# Nanobody substitutions against a Flavobacteriaceae helix-turn-helix domain

The target was a helix-turn-helix type 11 domain-containing protein from Flavobacteriaceae, possibly just one domain of it. Its site spanned helices, strands and connecting loops, mixing charged side chains with aliphatic and aromatic ones.

Target sequence: MDIRVINKIHERILKESTGTPKELAYALNVSERTVYNYIKFMRLELKAPIIYNRIKDTYEYETICNINFIHIESF

The binder was a 122-residue nanobody (VHH), starting from this sequence: QVQLVESGGGLVQPGGSLRLSCAASGFTSSDYYMGWYRQAPGKQRELVARFFSESITAYADSVKGRFTISGDNAKNTVYLQMNSLKPEDTAVYYCNALDVSSGYPPNEKDYWGQGTQVTVSS

The predicted pose of the binder on its target:
Amino acid sequence: MDIRVINKIHERILKESTGTPKELAYALNVSERTVYNYIKFMRLELKAPIIYNRIKDTYEYETICNINFIHIESF
Amino acid sequence: QVQLVESGGGLVQPGGSLRLSCAASGFTSSDYYMGWYRQAPGKQRELVARFFSESITAYADSVKGRFTISGDNAKNTVYLQMNSLKPEDTAVYYCNALDVSSGYPPNEKDYWGQGTQVTVSS
């Protein structure tokens, strides 16, 4: 997992402005499958409370989440 | 195959407490977020609480400080402790499980229990 991509996804989730998985993949210059794999990693390994909002078409944190960048960068 | 079975609803006086339980079965993975929604007559179903982990939970503003969601590490059972109940908490409470195993939103299916009635009589 590229930590720079994780940080970009994290920042967009915080702003509730990722768009659909297809739009996020385009913005990150990756495939949609790569987006799904990063979301799974963030949910399962980083314990991020990520929910997809189908009305707003965005990933969002359902509660306030402050991912510790020091732990992420230690990967 | 997936089953969610709620229990613990009932009639209670204002200020009272109830504890709801939801047992899940038939899941093929452990990657589910479980939670509680409620629907009062004539209103839309609303999120009450969601359990992500022992340290990460979410609550509707209307229940913060009064309701506590909990679960075990296997994520097969969640509980909702409801304290200081008010007449406006009267609703059918639904257990929900959201499959997050794929990371792909169209495959993130919601599963619902049949609901348990909570009535707070004024």

Numbering runs sequentially along each chain and follows no antibody scheme. All structures and binding changes here were predicted computationally, and none was confirmed by measurement. Each step made substitutions in the running best, initially the starting nanobody, and was compared with it.

## Step 1: D31T/Y33E/T57S

In CDR1, D31 lay against target L44, while Y33 contacted target R43 and I51 and hydrogen-bonded to the A48 backbone. T57 in CDR2 grazed target T63. Applied to this binder, D31T/Y33E/T57S was predicted to be highly detrimental to binding and was discarded. No reliable pose emerged. Losing the tyrosine ring was a plausible cause, though the other substitutions could have contributed.

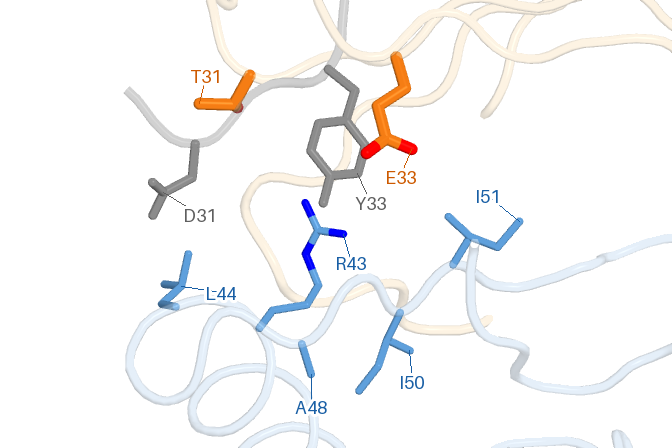
Y33E and D31T near target R43, L44, A48 and I51, with old side chains gray, new ones orange and target residues blue. The close-ups each come from a single predicted structure, whose polar contacts are dashed; only those that persist from model to model count as bonds in the text.

## Step 2: Y33R

This step changed only Y33, the ring against target R43 and I51. With Y33R, the binder ended up binding worse in the prediction, so tyrosine stayed. The complex could not be modelled with confidence. Arginine probably brought unwelcome positive charge toward target R43 and, like glutamate, lacked a flat ring to cover I51.

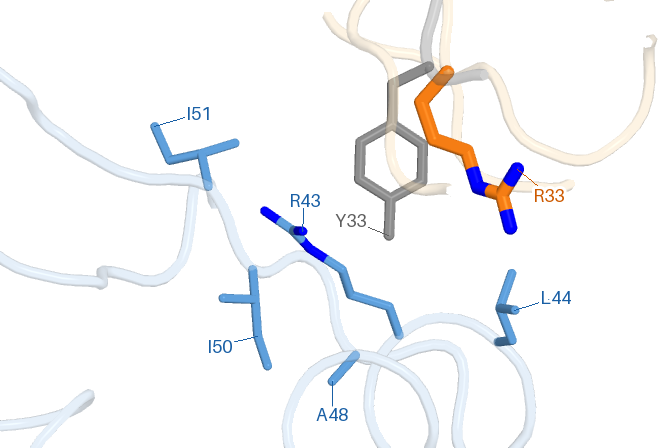
Y33R with target R43, A48 and I51.

## Step 3: R50I/T57S/S102D

R50 in CDR2 rested against target I51 and E62, forming a salt bridge with the latter. T57 brushed target T63, and S102 in CDR3 brushed target Y36 and K40. With R50I/T57S/S102D, predicted binding was much poorer, and the set was dropped. Its placement was uncertain, but isoleucine could not have kept the salt bridge, making R50I the leading suspect.

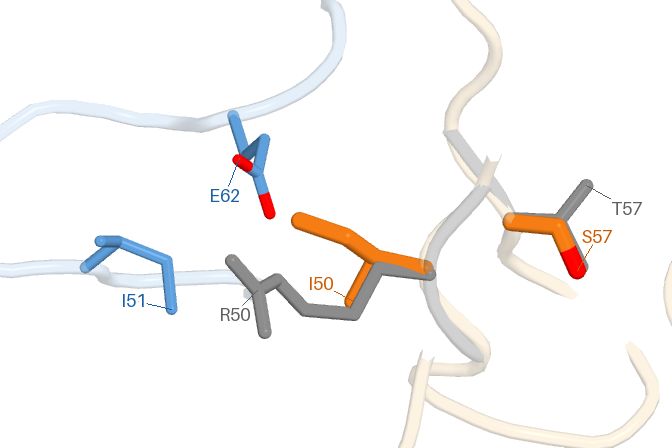
R50I and T57S laid onto the earlier design's pose, with target I51 and E62.

## Step 4: R50V/L98F/G103I

Besides R50 and its bridge to target E62, this step replaced two CDR3 residues: L98, which skimmed target I51, and G103, whose backbone hydrogen-bonded to target Y59. Once R50V/L98F/G103I was made, the binder was expected to grip far more loosely than the running best, which stood. No dependable pose was found. Lost charge pairing and added bulk in the loop were both possible explanations.

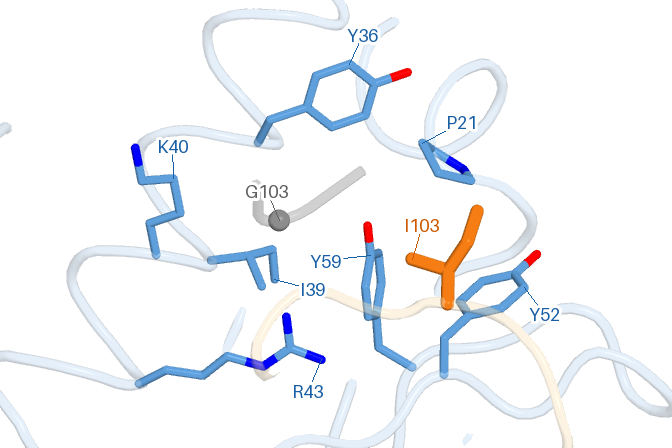
G103I laid onto the earlier design's pose, with target Y36, I39, R43 and Y59.

## Step 5: S102R

S102 had only glancing contact with target Y36 and K40. S102R was predicted to be neutral for binding and was not adopted. The arginine made no persistent target contact, suggesting that this position had room for a long side chain but little to offer it.

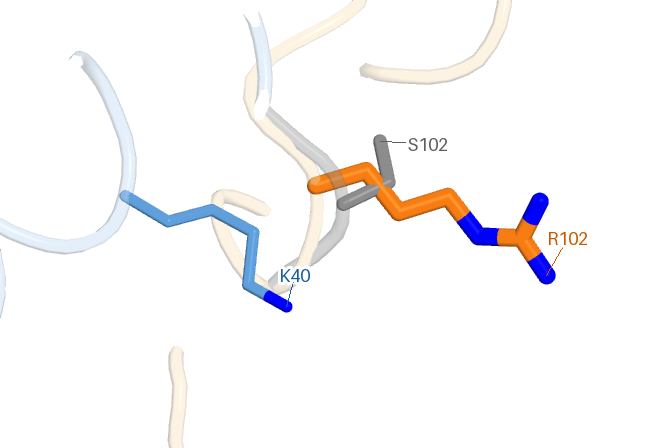
S102R with target K40.

## Step 6: G103D

Here G103, with its backbone hydrogen bond to target Y59, was changed alone. As for G103D, the binder ended up with far worse predicted binding, and glycine was kept. There was no trustworthy pose. Nearby positive charges on the target might have suited aspartate, so limited space or a backbone shape requiring glycine seemed the likelier issue.

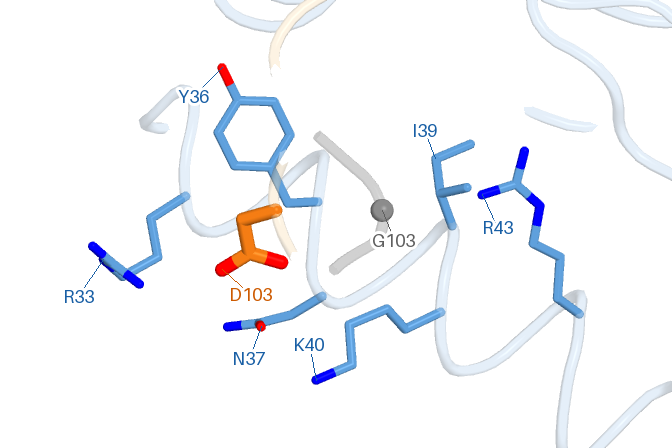
G103D laid onto the earlier design's pose, with target Y36, I39, K40 and R43.

## Step 7: E108G

E108 in CDR3 formed a salt bridge with target R43. With E108G, binding was predicted to be poorer, so the substitution was rejected. The model gave no clear pose. Glycine removed the carboxylate and may also have made the loop floppier.

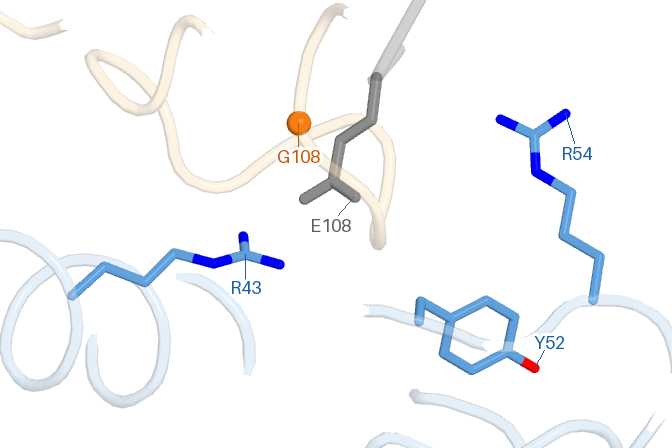
E108G with target R43, Y52 and R54.

## Step 8: G103K

This step put a positive charge on the glycine whose backbone bonded to target Y59. Once G103K was made, the modelled grip was looser than that of the running best, which was retained. The pose was again unresolved. Since both charges lost ground, the problem was probably having a side chain here at all.

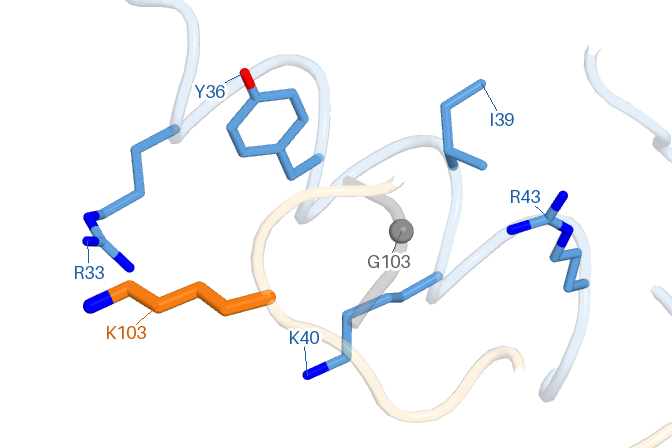
G103K laid onto the earlier design's pose, with target Y36, I39, K40 and R43.

## Step 9: R50K/G103P/Y104D

R50 paired with target E62, G103 bonded to target Y59, and Y104 in CDR3 leaned on target Y36. R50K/G103P/Y104D was predicted to be detrimental and was set aside. No convincing complex resulted. Lysine preserved the charge with less reach, while proline restricted the backbone and removed its amide hydrogen. The effect of Y104D could not be separated from these.

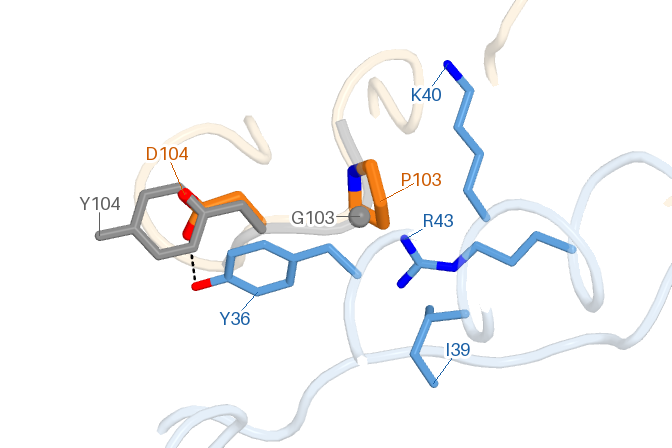
G103P and Y104D with target Y36, I39, K40 and R43.

## Step 10: F52V

F52 in CDR2 covered target P49, I51 and E62. With F52V, the binder ended up binding much worse in the model, so phenylalanine remained. The variant could not be placed reliably. Valine is hydrophobic too, but was presumably too short to span this patch.

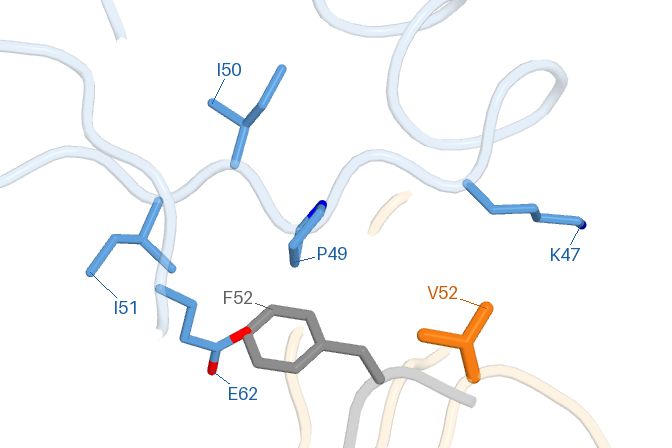
F52V with target P49, I51 and E62.

## Step 11: P106E

P106 in CDR3 lightly touched target R54. With P106E, predicted binding was better, and the variant became the running best. The glutamate also only grazed R54, while Y33 lost contact with target I51 and G103 lost its bond to target Y59. These contacts did not explain the gain, although attraction between glutamate and arginine was a reasonable guess.

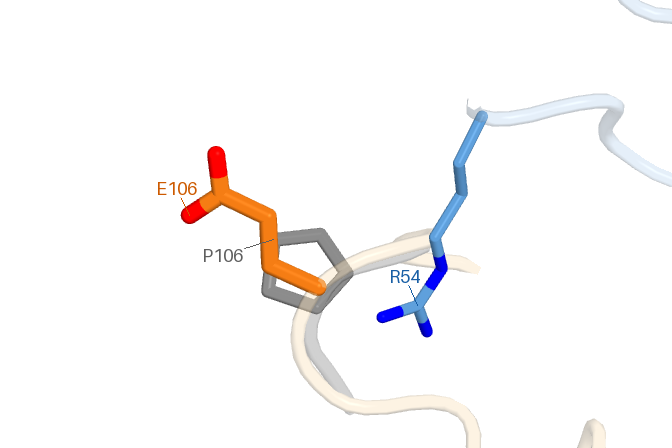
P106E with target R54.

## Step 12: D31F/S101D/Y104D

D31 sat against target L44, S101 in CDR3 grazed target K40, and Y104 rested on target Y36. Once D31F/S101D/Y104D was made, the binder was predicted to grip far more tightly, and all three substitutions were carried forward.

F31 reached target R43 as well as L44, D101 still only brushed K40, and D104 kept the Y36 contact while adding a hydrogen bond to it. Y33 re-engaged target R43, I51 and the A48 backbone. Meanwhile, framework L47 and R50 lost packing against target E62, and T57 lost a backbone hydrogen bond to target T63. Better hydrophobic coverage and extra negative charge near a basic helix could both have helped, but no single substitution could be credited.

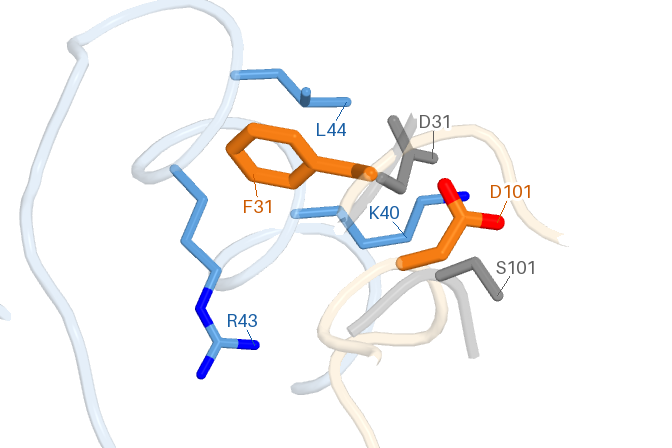
D31F and S101D with target K40, R43 and L44.

## Step 13: T57N/A58K/N107R

In CDR2, T57 now skimmed target C65 and A58 touched target E62. N107 in CDR3 had no lasting target contact. T57N/A58K/N107R was predicted to be beneficial and became the running best. K58 lay along target E62 and T63, and R50 regained its packing against E62. N57 just grazed target T63, and R107 found no steady partner. The lysine beside an acidic residue was the likeliest contributor, though it was not tested alone here.

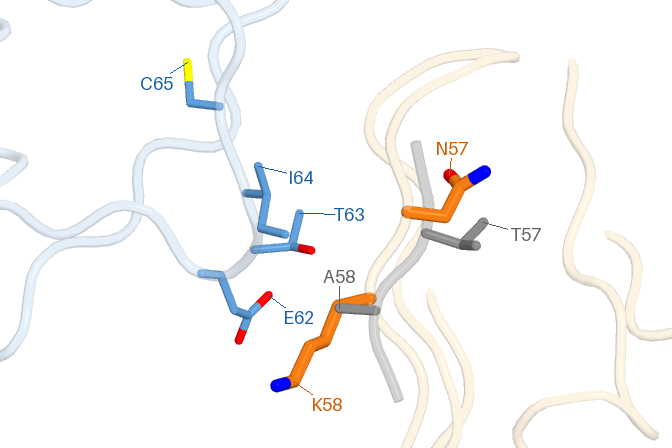
A58K and T57N with target E62, T63, I64 and C65.

## Step 14: K58E

This step reversed the charge of K58, which contacted target E62 and T63. As for K58E, the binder ended up with worse predicted binding, so lysine stayed. E58 still touched target E62, but placed like charges close together. R50 lost its packing there, and I56 in CDR2 lost contact with target K47. Repulsion probably unsettled this part of the interface.

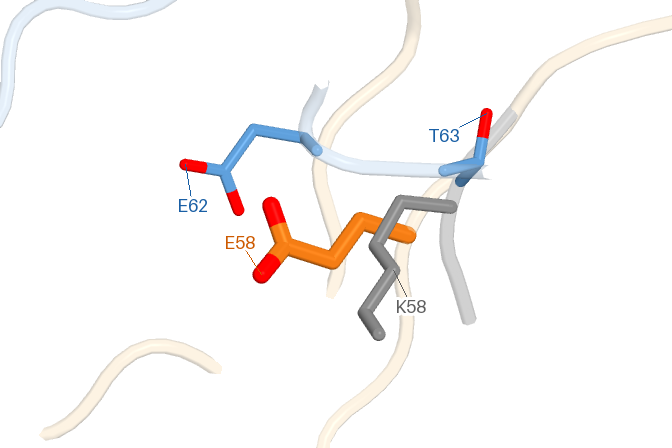
K58E with target E62 and T63.

## Step 15: G103L/P105K/E108I

In the running best, G103 again bonded to target Y59, and E108 bridged to target R43. P105 in CDR3 nestled against target P21, Y52 and Y59, with a backbone hydrogen bond to R54. With G103L/P105K/E108I, computed binding was far poorer, and the set was discarded. No credible pose remained. Replacing G103 or E108 had already hurt the predictions, so the cost of losing the proline was unknown.

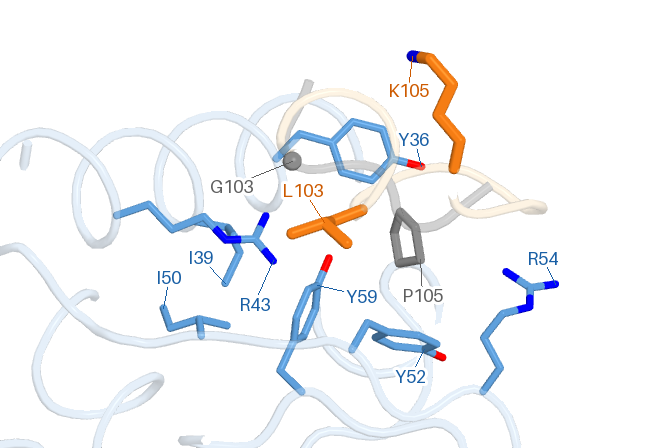
P105K and G103L laid onto the earlier design's pose, with target Y36, Y52, R54 and Y59.

## Step 16: V100S/D104V/E106Y

In CDR3, V100 lay against target R43, D104 contacted target Y36, and E106 by now formed a salt bridge with target R54. Once V100S/D104V/E106Y was made, the expected grip was much looser, and the running best stood. The pose was uncertain. Removing two acids from a loop facing basic residues may have hurt, as may trading valine for a small polar residue.

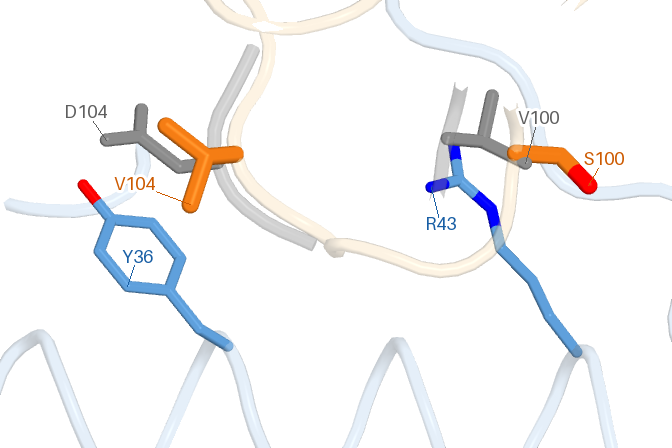
V100S and D104V with target Y36 and R43.

## Step 17: V100L

V100, resting against target R43, was lengthened by one carbon. V100L was predicted to be strongly detrimental and was not kept. Leucine maintained the R43 contact, while R50 lost its packing against target I51. That modest change hardly explained so large a drop, though leucine's different shape may have disturbed a snug fit.

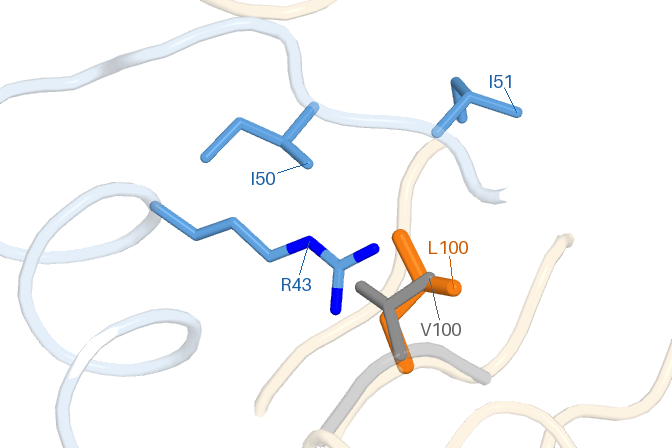
V100L with target R43, I50 and I51.

## Step 18: F31D/N57T/D104Y

This step restored three starting residues. F31 had covered target R43 and L44, N57 had grazed target T63, and D104 had contacted target Y36. With F31D/N57T/D104Y, the binder ended up binding far worse in the prediction, and the reversions were rejected. No well-defined pose was obtained. At least one of the replaced residues apparently mattered, more plausibly F31 or D104 given their closer contacts.

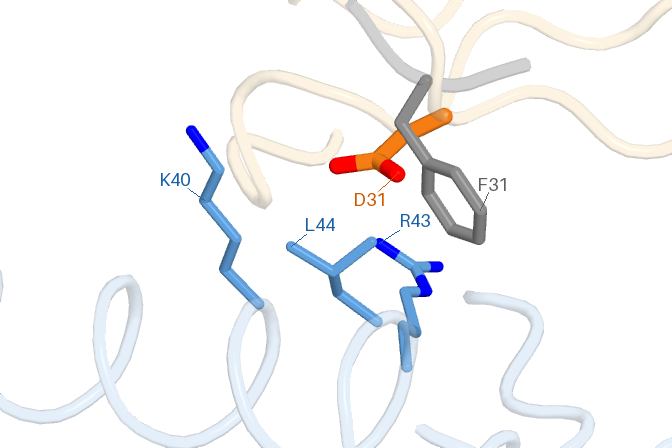
F31D with target K40, R43 and L44.

## The best design

The overall best came from step 13 and carried D31F/T57N/A58K/S101D/Y104D/P106E/N107R.

Its sequence: QVQLVESGGGLVQPGGSLRLSCAASGFTSSFYYMGWYRQAPGKQRELVARFFSESINKYADSVKGRFTISGDNAKNTVYLQMNSLKPEDTAVYYCNALDVDSGDPEREKDYWGQGTQVTVSS

It was predicted to bind far better than the start, with a confidently modelled interface that included a backbone hydrogen bond between D101 and target K40.

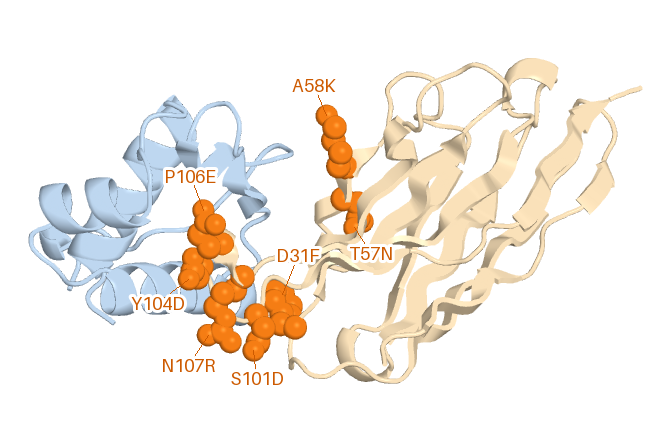
The final complex, with the target pale blue, the binder pale orange and side chains that differ from the start as orange spheres.

## What this target wants from a binder

The predictions favored aromatic rings over the target's nonpolar patches. Binder Y33 covered target R43 and I51 while bonding to the A48 backbone, and F52 spanned target P49, I51 and E62, with I56 alongside on K47 and P49. F31 against target R43 and L44 fitted the same pattern, although it was never tested alone.

They also favored matching charge locally. Binder E108 and E106 paired with target R43 and R54, while R50 and K58 met target E62. The aspartates at binder positions 101 and 104 came in a group predicted to help, though their separate contributions remained unknown. R50 was likewise only changed in combinations.

CDR3 appeared to need a precise shape: compact valine at 100, glycine at 103, and probably proline at 105 against target P21, Y52 and Y59. Binder positions 57, 102 and 107 made little contact.

The substitutions to avoid, according to the predictions, were charged residues in place of Y33, a small side chain at 52, an acid at 58, leucine at 100, any of the tested replacements for G103, and loss of the acid at 108.